The target is ribonuclease VapC from Actinomycetota.

Target sequence: MIVLDACAAVDMVRETDEGAALSMLLVGGEKIVSPSIMPFEVCNAFWKYAHAGLLAKDQVARCASKAMDMVDEYCDDGDVLKEALSEAVRLGHPVYDMLYFVLARRLGATLFTLDRKLQGLCAENGVNCVFTDNEF

Starting minibinder sequence: SLKYSKDFVGERFKELLILFERLGFGKYVPSLKESFKEIIENNDTAEDYIDAAQKVLDELIKKNPELRKKKIKKAIYESFEIMVKHIRKTFN

Structure prediction before any mutation:
């Protein structure tokens, strides 16, 4: 099971170096979940690329849909919000990122994120996350 | 430069090794890592890296029945195809 971060999904759709690296780690049939805030973050990210002239305006909806369609199930953020806020205060990390962290911890899932600080927090707290192991 | 090109391919090979760990086949990672180091040291072009890596994977899958299971083989070769596409894009 995977918890998919919004920036990870956006980079996978954009086929950046980091996005391609994450796409290489997908296993067919492994369930992908995200907090219900994730679609709003995805839509906002592609809007920003279009506003900056880095994405054609008529491609925004298609790219956002492609990113959101990677997720098999959206989890209600209300169920994790109290714990996410408590962890955000304790760990000194933004609440929105802690929604993904808490969801991954509760489900025993692997967090797919490109945020190096969040990857480090996962390693320090026993939460499964991509790119937190020693390099080979 | 050639060093930069080898570093880029090395990072792509590391990602394929991470996939083997995620599939539960970490026992193959030490031998694959050694083979990939030899590929990087003994080749200079994108297509030579790709061809040598494909040969290593084909031989490994041929020799090991657990890697020939449909879901496992599909995951390995789909990941390899993504890697190939990315290497070709970077060197072209």
């Amino acid at each position: 099971m995977i918890v998919l971060d919004a920036c990870a999904a956006v980079d996978m759709v954009r086929e950046t170096d980091e996005g391609a690296a994450l796409s290489m780690l997908l296993v067919g049939g492994e369930k992908i979940v995200s907090p219900s805030i994730m679609p709003f973050e995805v839509c906002n990210a592609f809007w920003k690329y279009a506003h900056a002239g880095l994405l054609a305006k008529d491609q925004v909806a298609r790219c956002a849909s492609k990113a959101m369609d990677m997720v098999d199930e959206y989890c209600d953020d209300g169920d994790v919000l109290k714990e996410a806020l408590s962890e955000a205060v304790r760990l000194g990390h933004p609440v929105y990122d802690m929604l993904y962290f808490v969801l991954a911890r509760r489900l025993g899932a692997t967090l797919f994120t490109l945020d190096r600080k969040l990857q480090g927090l996962c390693a320090e707290n026993g939460v499964n996350c991509v790119f937190t192991d020693n390099e080979f | 430069s050639l060093k930069y090109s080898k570093d880029f391919v090395g990072e792509r090979f590391k990602e394929l090794l991470i996939l083997f760990e995620r599939l539960g086949f970490g026992k193959y990672v030490p031998s694959l890592k050694e083979s990939f180091k030899e590929i990087i040291e003994n080749n200079d072009t994108a297509e030579d890296y790709i061809d040598a890596a494909q040969k290593v994977l084909d031989e490994l899958i041929k020799k090991n029945p657990e890697l020939r299971k449909k879901k496992i083989k599909k995951a390995i070769y789909e990941s390899f195809e993504i890697m190939v596409k990315h290497i070709r894009k970077t060197f072209n």

All structures and binding changes described here are computational predictions, not laboratory measurements.

Mutating binder isoleucine 82 to methionine sharply decreases predicted affinity. Ile82, on helix 4, rests against target Ser23 and Met24, whereas the variant has no reliable placement on the target. A flexible methionine may fit this helical surface less well than a compact, branched side chain.

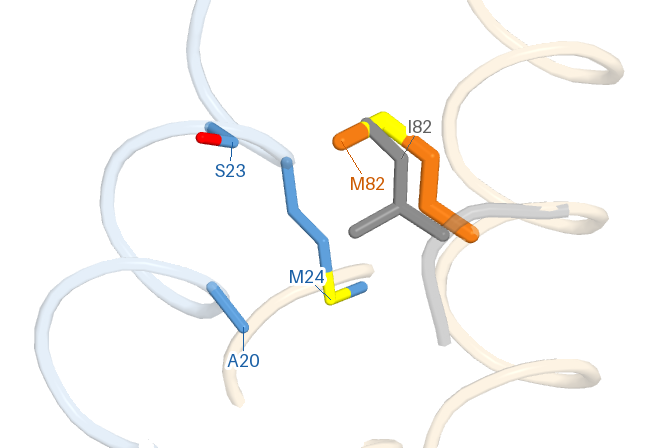
Isoleucine 82 to methionine, with the old side chain in gray, the new one in orange and target Ala20, Ser23 and Met24 in blue. Throughout, dashed lines are the polar contacts of just the one model drawn; the text counts only contacts that most of the models share.

With arginine 12 to phenylalanine and leucine 19 to phenylalanine, both on binder helix 1, computed binding goes far down. Arg12 originally grazes target Met24, and Leu19 lies against target Leu25. The variant cannot be positioned with confidence; a ring may be too bulky at position 19, but the two effects are not separated.

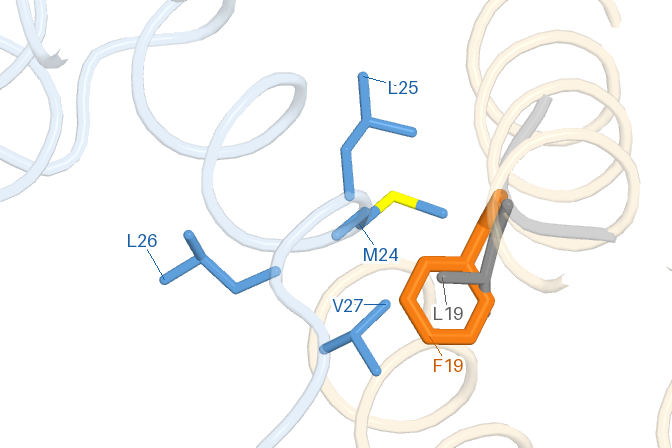
Leucine 19 to phenylalanine, overlaid on the earlier pose beside target Met24, Leu25 and Val27.

Glutamate 11 to leucine has a strongly negative predicted effect. Neither side chain makes a lasting target contact from this helix 1 position, so the contacts do not explain the loss.

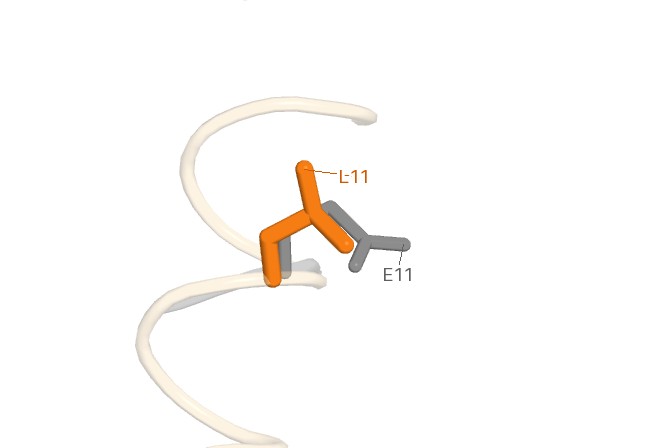
Glutamate 11 to leucine, with no target residue near enough to draw.

Combining glutamate 21 to serine with isoleucine 82 to methionine makes the modelled interaction much weaker. Binder Glu21 has no persistent target contact, and the variant's binding mode is uncertain. Met82 is damaging alone and could account for the result.

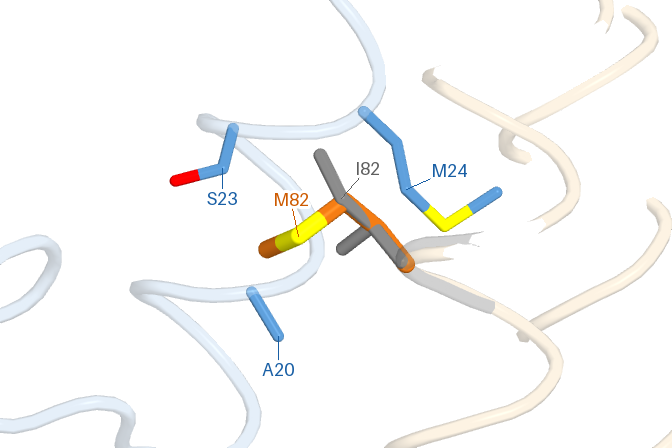
Isoleucine 82 to methionine, overlaid on the earlier pose beside target Ala20, Ser23 and Met24.

Leucine 17 to valine with histidine 86 to valine greatly decreases predicted affinity. Binder Leu17 touches target Phe136, while binder His86 hydrogen-bonds to target Asp17 and leans on Ala20. Valine is shorter than either and cannot form that bond, which may be why no dependable complex emerges.

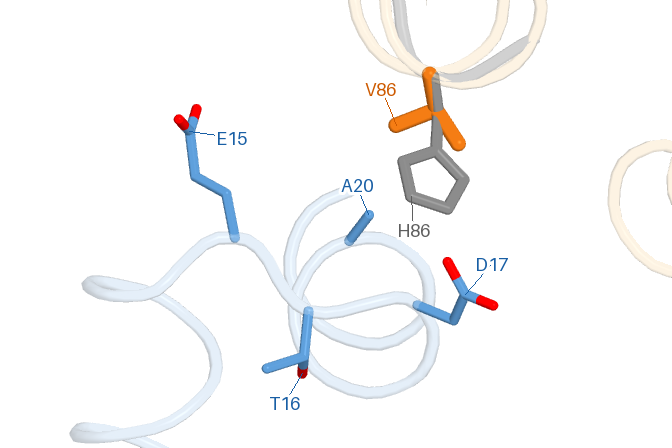
Histidine 86 to valine, overlaid on the earlier pose near target Asp17 and Ala20.

Phenylalanine 13 to glycine with lysine 14 to asparagine sends computed binding steeply down. Binder Phe13 has no stable target contact, and Lys14 only brushes target Phe136. The variant's placement is unreliable, perhaps because glycine destabilizes helix 1.

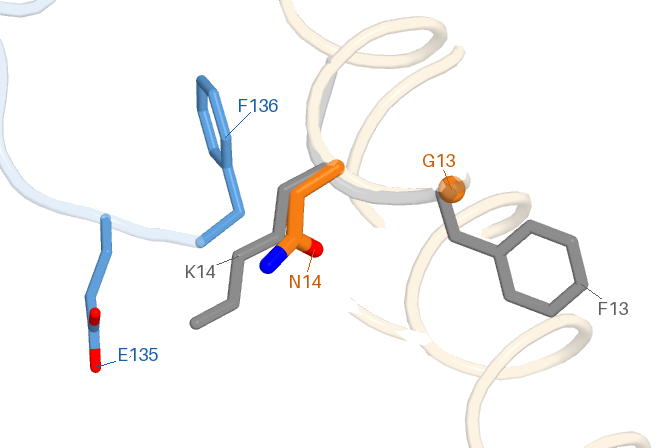
Phenylalanine 13 to glycine and lysine 14 to asparagine, overlaid on the earlier pose near target Glu135 and Phe136.

Glutamate 15 to isoleucine with isoleucine 18 to glutamine increases predicted affinity over the starting design, until now the running best. Binder Ile15 retains the contacts of glutamate with target Ala21 and Met24 and adds Leu25 and Phe131. Binder Ile18 sat against target Leu25, Phe131 and Phe136, whereas Gln18 only skims Leu25, Phe131 and Asn134. Removing a charge from a hydrophobic patch plausibly helps, although neither mutation is tested alone. Both are carried forward.

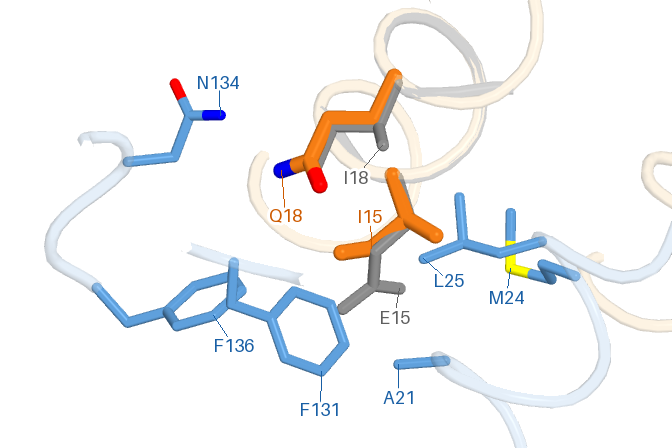
Glutamate 15 to isoleucine and isoleucine 18 to glutamine, with target Ala21, Met24, Leu25 and Phe131.

For serine 79 to phenylalanine with lysine 85 to tyrosine, the predicted effect is strongly negative. On binder helix 4, Ser79 hydrogen-bonds to the target Met24 backbone and Lys85 forms a salt bridge with target Glu15 in the starting complex. The aromatic replacements cannot reproduce these bonds, which may explain why the variant finds no convincing fit.

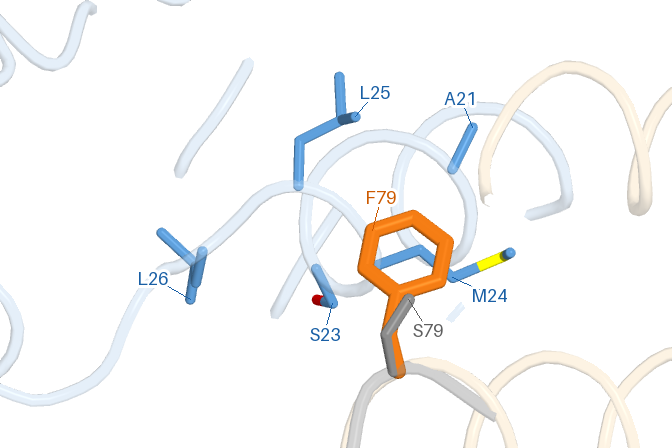
Serine 79 to phenylalanine, overlaid on the earlier pose beside target Ser23, Met24 and Leu25.

Leucine 19 to tryptophan with histidine 86 to leucine greatly weakens the modelled interaction. Binder residue 19 shifts from target Leu25 to Met24, and Leu86 touches target Asp17 and Glu18 without the histidine's hydrogen bond. Binder Leu23 also leaves target Val27. A new salt bridge from binder Lys89 to target Asp17 apparently does not compensate.

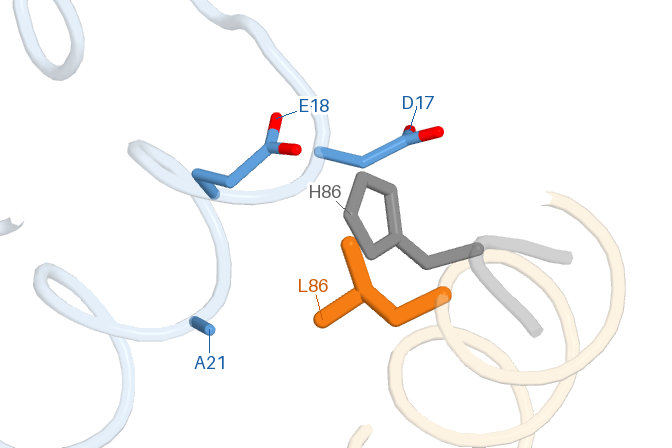
Histidine 86 to leucine near target Asp17, Glu18 and Ala21, with the old binder overlaid on the new pose.

Leucine 23 to asparagine leaves computed binding about level and is not kept. This helix 1 position loses its contact with target Val27, but binder Leu19 picks one up. Binder Arg22 meanwhile moves a hydrogen bond from the target Leu25 backbone to Thr110, so gains may offset losses.

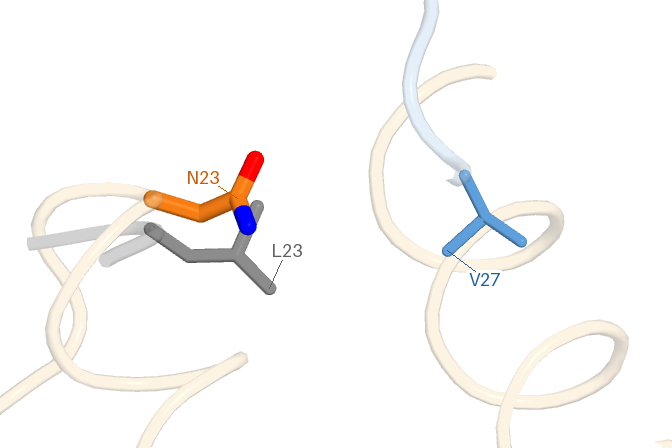
Leucine 23 to asparagine, beside target Val27.

With leucine 19 to isoleucine, predicted affinity decreases sharply. Both isomers touch target Leu25, binder Leu16 gains target Met24, and binder Arg22 makes the same switch as in the preceding neutral variant. The contacts offer no clear cause, though the position may need leucine's particular shape.

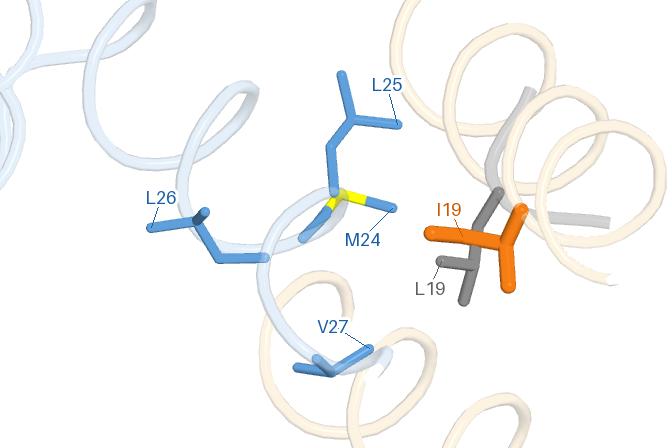
Leucine 19 to isoleucine, with target Met24, Leu25 and Val27.

Lysine 89 to serine has an essentially neutral predicted effect and is not retained. Lys89, on binder helix 4, only just reaches target Glu15, so little seems lost when serine falls short.

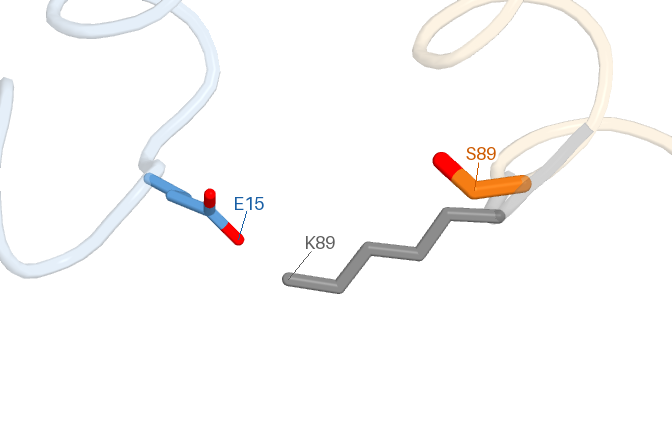
Lysine 89 to serine, near target Glu15.

Arginine 12 to phenylalanine, now alone, makes the modelled interaction stronger and joins the running best. Binder Arg12 had been hydrogen-bonding to the target Asp17 backbone; Phe12 instead spreads over target Asp17, Ala20, Ala21, Met24 and Phe136. The small alanines probably leave room for a ring to bury nonpolar surface. This points to Phe19 as the liability in the earlier pairing, although the background differs.

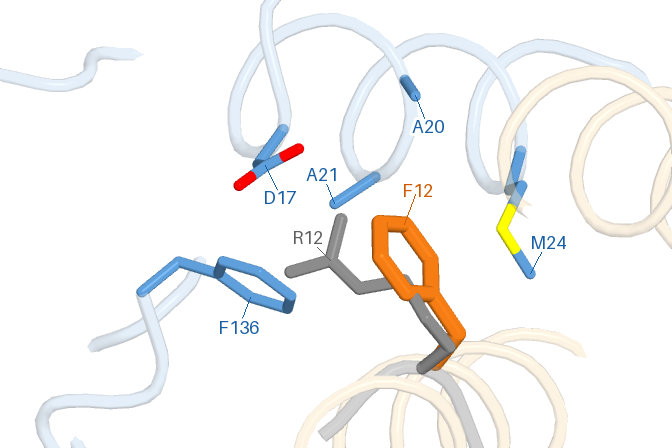
Arginine 12 to phenylalanine, with target Asp17, Ala20, Ala21, Met24 and Phe136.

When glutamate 11 to leucine is paired with lysine 14 to asparagine, computed binding goes up, and both are carried forward. Binder Glu11 touches target Phe136 at this stage, whereas Leu11 lies against target Asp17, Glu18, Ala21 and Thr132. Asn14 replaces an unengaged lysine and hydrogen-bonds to the target backbone at Phe131 and Asp133, and binder Gln18 also bonds to the Phe131 backbone. Each mutation appeared earlier in a much poorer variant, so the benefit probably depends on their pairing or on the remodelled helix 1.

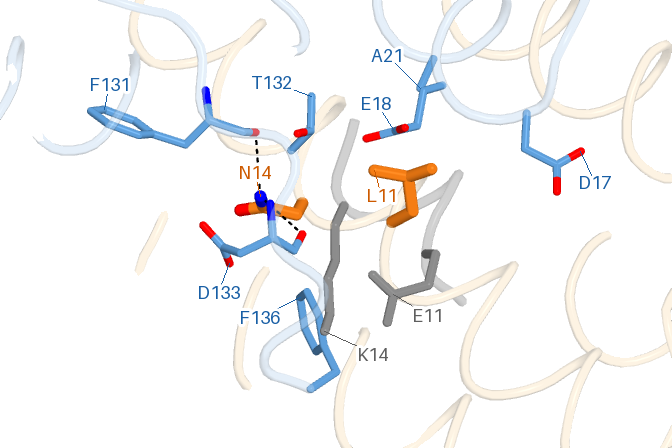
Glutamate 11 to leucine and lysine 14 to asparagine, with target Asp17, Glu18, Ala21 and Phe131 to Asp133.

Isoleucine 15 to methionine hardly alters predicted affinity, and isoleucine stays. Both side chains cover target Ala21, Met24 and Leu25, suggesting that hydrophobicity matters more here than exact shape.

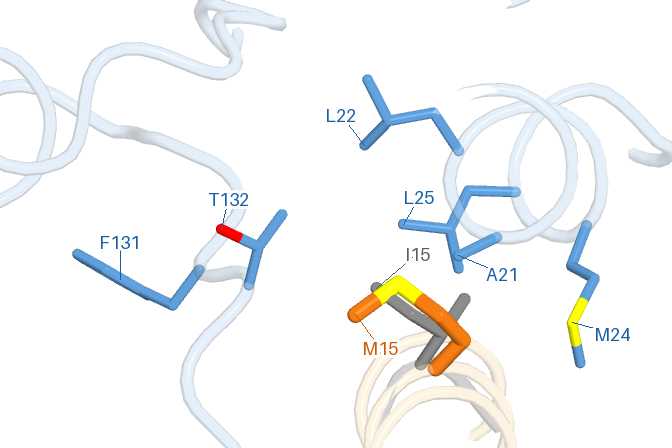
Isoleucine 15 to methionine, facing target Ala21, Met24 and Leu25.

After phenylalanine 8 to asparagine, the modelled interaction is about as strong as before, so the running best is unchanged. Asn8, on binder helix 1, keeps the ring's contact with target Asp17 and adds a hydrogen bond. Lost bonds elsewhere, including that from binder Asn14 to target Phe131, may cancel the gain.

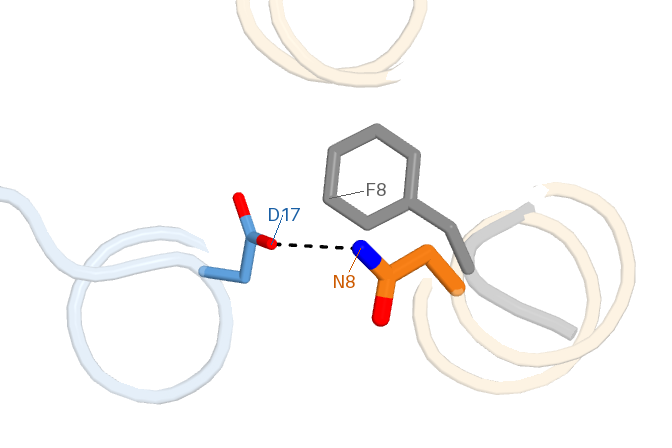
Phenylalanine 8 to asparagine, beside target Asp17.

Aspartate 7 to serine holds computed binding roughly steady and is not adopted. Binder Asp7 hydrogen-bonds through its backbone to target Asn134, and Ser7 bonds to the same residue. Binder Asn14 trades the target Phe131 backbone for that of Glu135, apparently an even exchange.

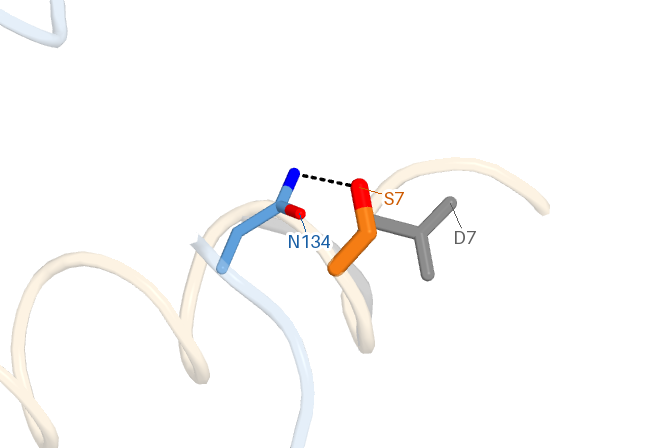
Aspartate 7 to serine, beside target Asn134.

Glutamine 18 to tryptophan with lysine 37 to isoleucine has a large negative predicted effect. Position 37, on binder helix 2, contacts target Phe136 either way. Trp18 reaches target Leu25 and Val130, but binder residues 14 and 18 both lose their hydrogen bonds to the target Phe131 backbone. Disruption of these bonds is a plausible cause, though neither mutation is isolated.

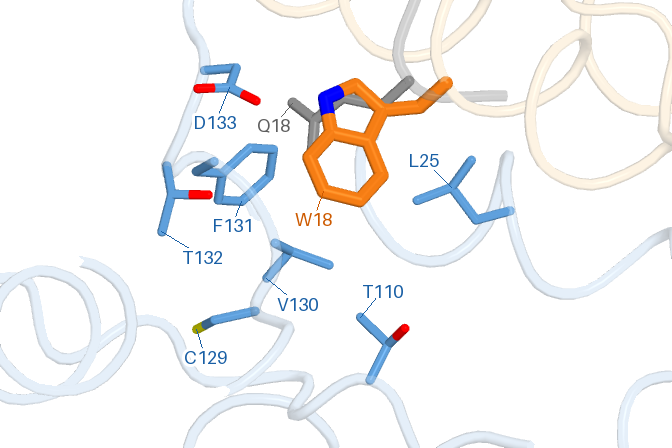
Glutamine 18 to tryptophan, with target Leu25, Val130 and Phe131.

Glutamate 78 to methionine leaves predicted affinity much the same and is not kept. Either side chain meets target Val27 from binder helix 4, so the charge seems unimportant there.

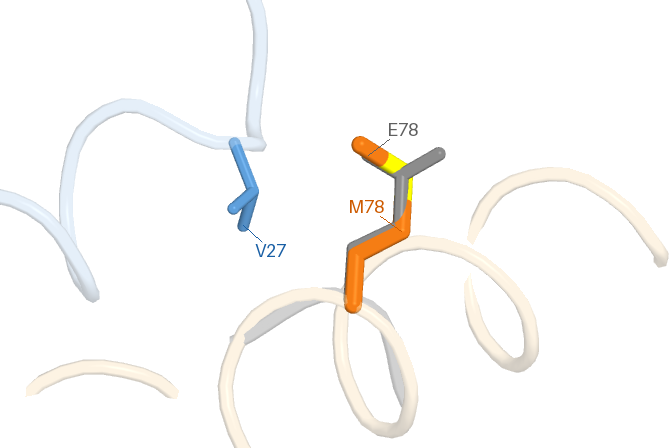
Glutamate 78 to methionine, beside target Val27.

The best design overall carries Leu11, Phe12, Asn14, Ile15 and Gln18. Its interface is modelled confidently, and its computed binding is far above that of the starting design.

Final sequence: SLKYSKDFVGLFFNILLQLFERLGFGKYVPSLKESFKEIIENNDTAEDYIDAAQKVLDELIKKNPELRKKKIKKAIYESFEIMVKHIRKTFN

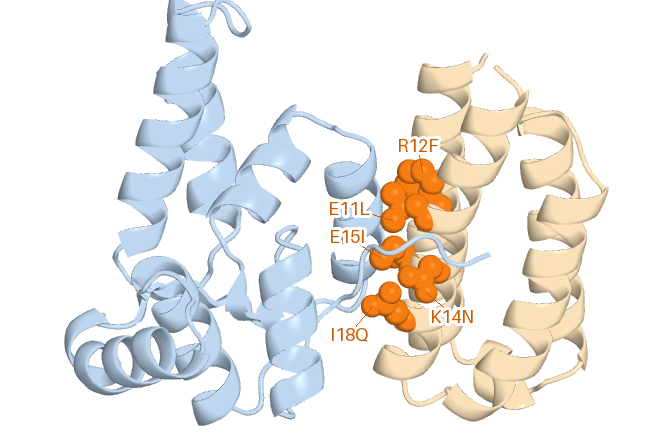
The final complex, with the target in pale blue, the binder in pale orange and side chains that differ from the start as orange spheres.

The predictions favor a binder that covers the target helix from Asp17 to Leu25 with nonpolar side chains: phenylalanine at 12, isoleucine or methionine at 15, leucine at 19 and, given suitable neighbours, leucine at 11. Alongside these, they favor amides at binder positions 14 and 18 that hydrogen-bond to the target's loop backbone around Phe131, while helices 1 and 2 surround target Phe136. On binder helix 4, they favor keeping the small hydroxyl of Ser79 and the branched Ile82 against target Met24, and His86 bonded to target Asp17.

Binder positions 7, 8, 23, 78 and 89 tolerate the replacements tried. The predictions disfavor isoleucine at 19, methionine at 82 and leucine at 11 alone in the starting background. On the less certain evidence of paired mutations, they also argue against aromatic residues at 18, 19, 79 or 85, glycine at 13, and aliphatic replacements for His86.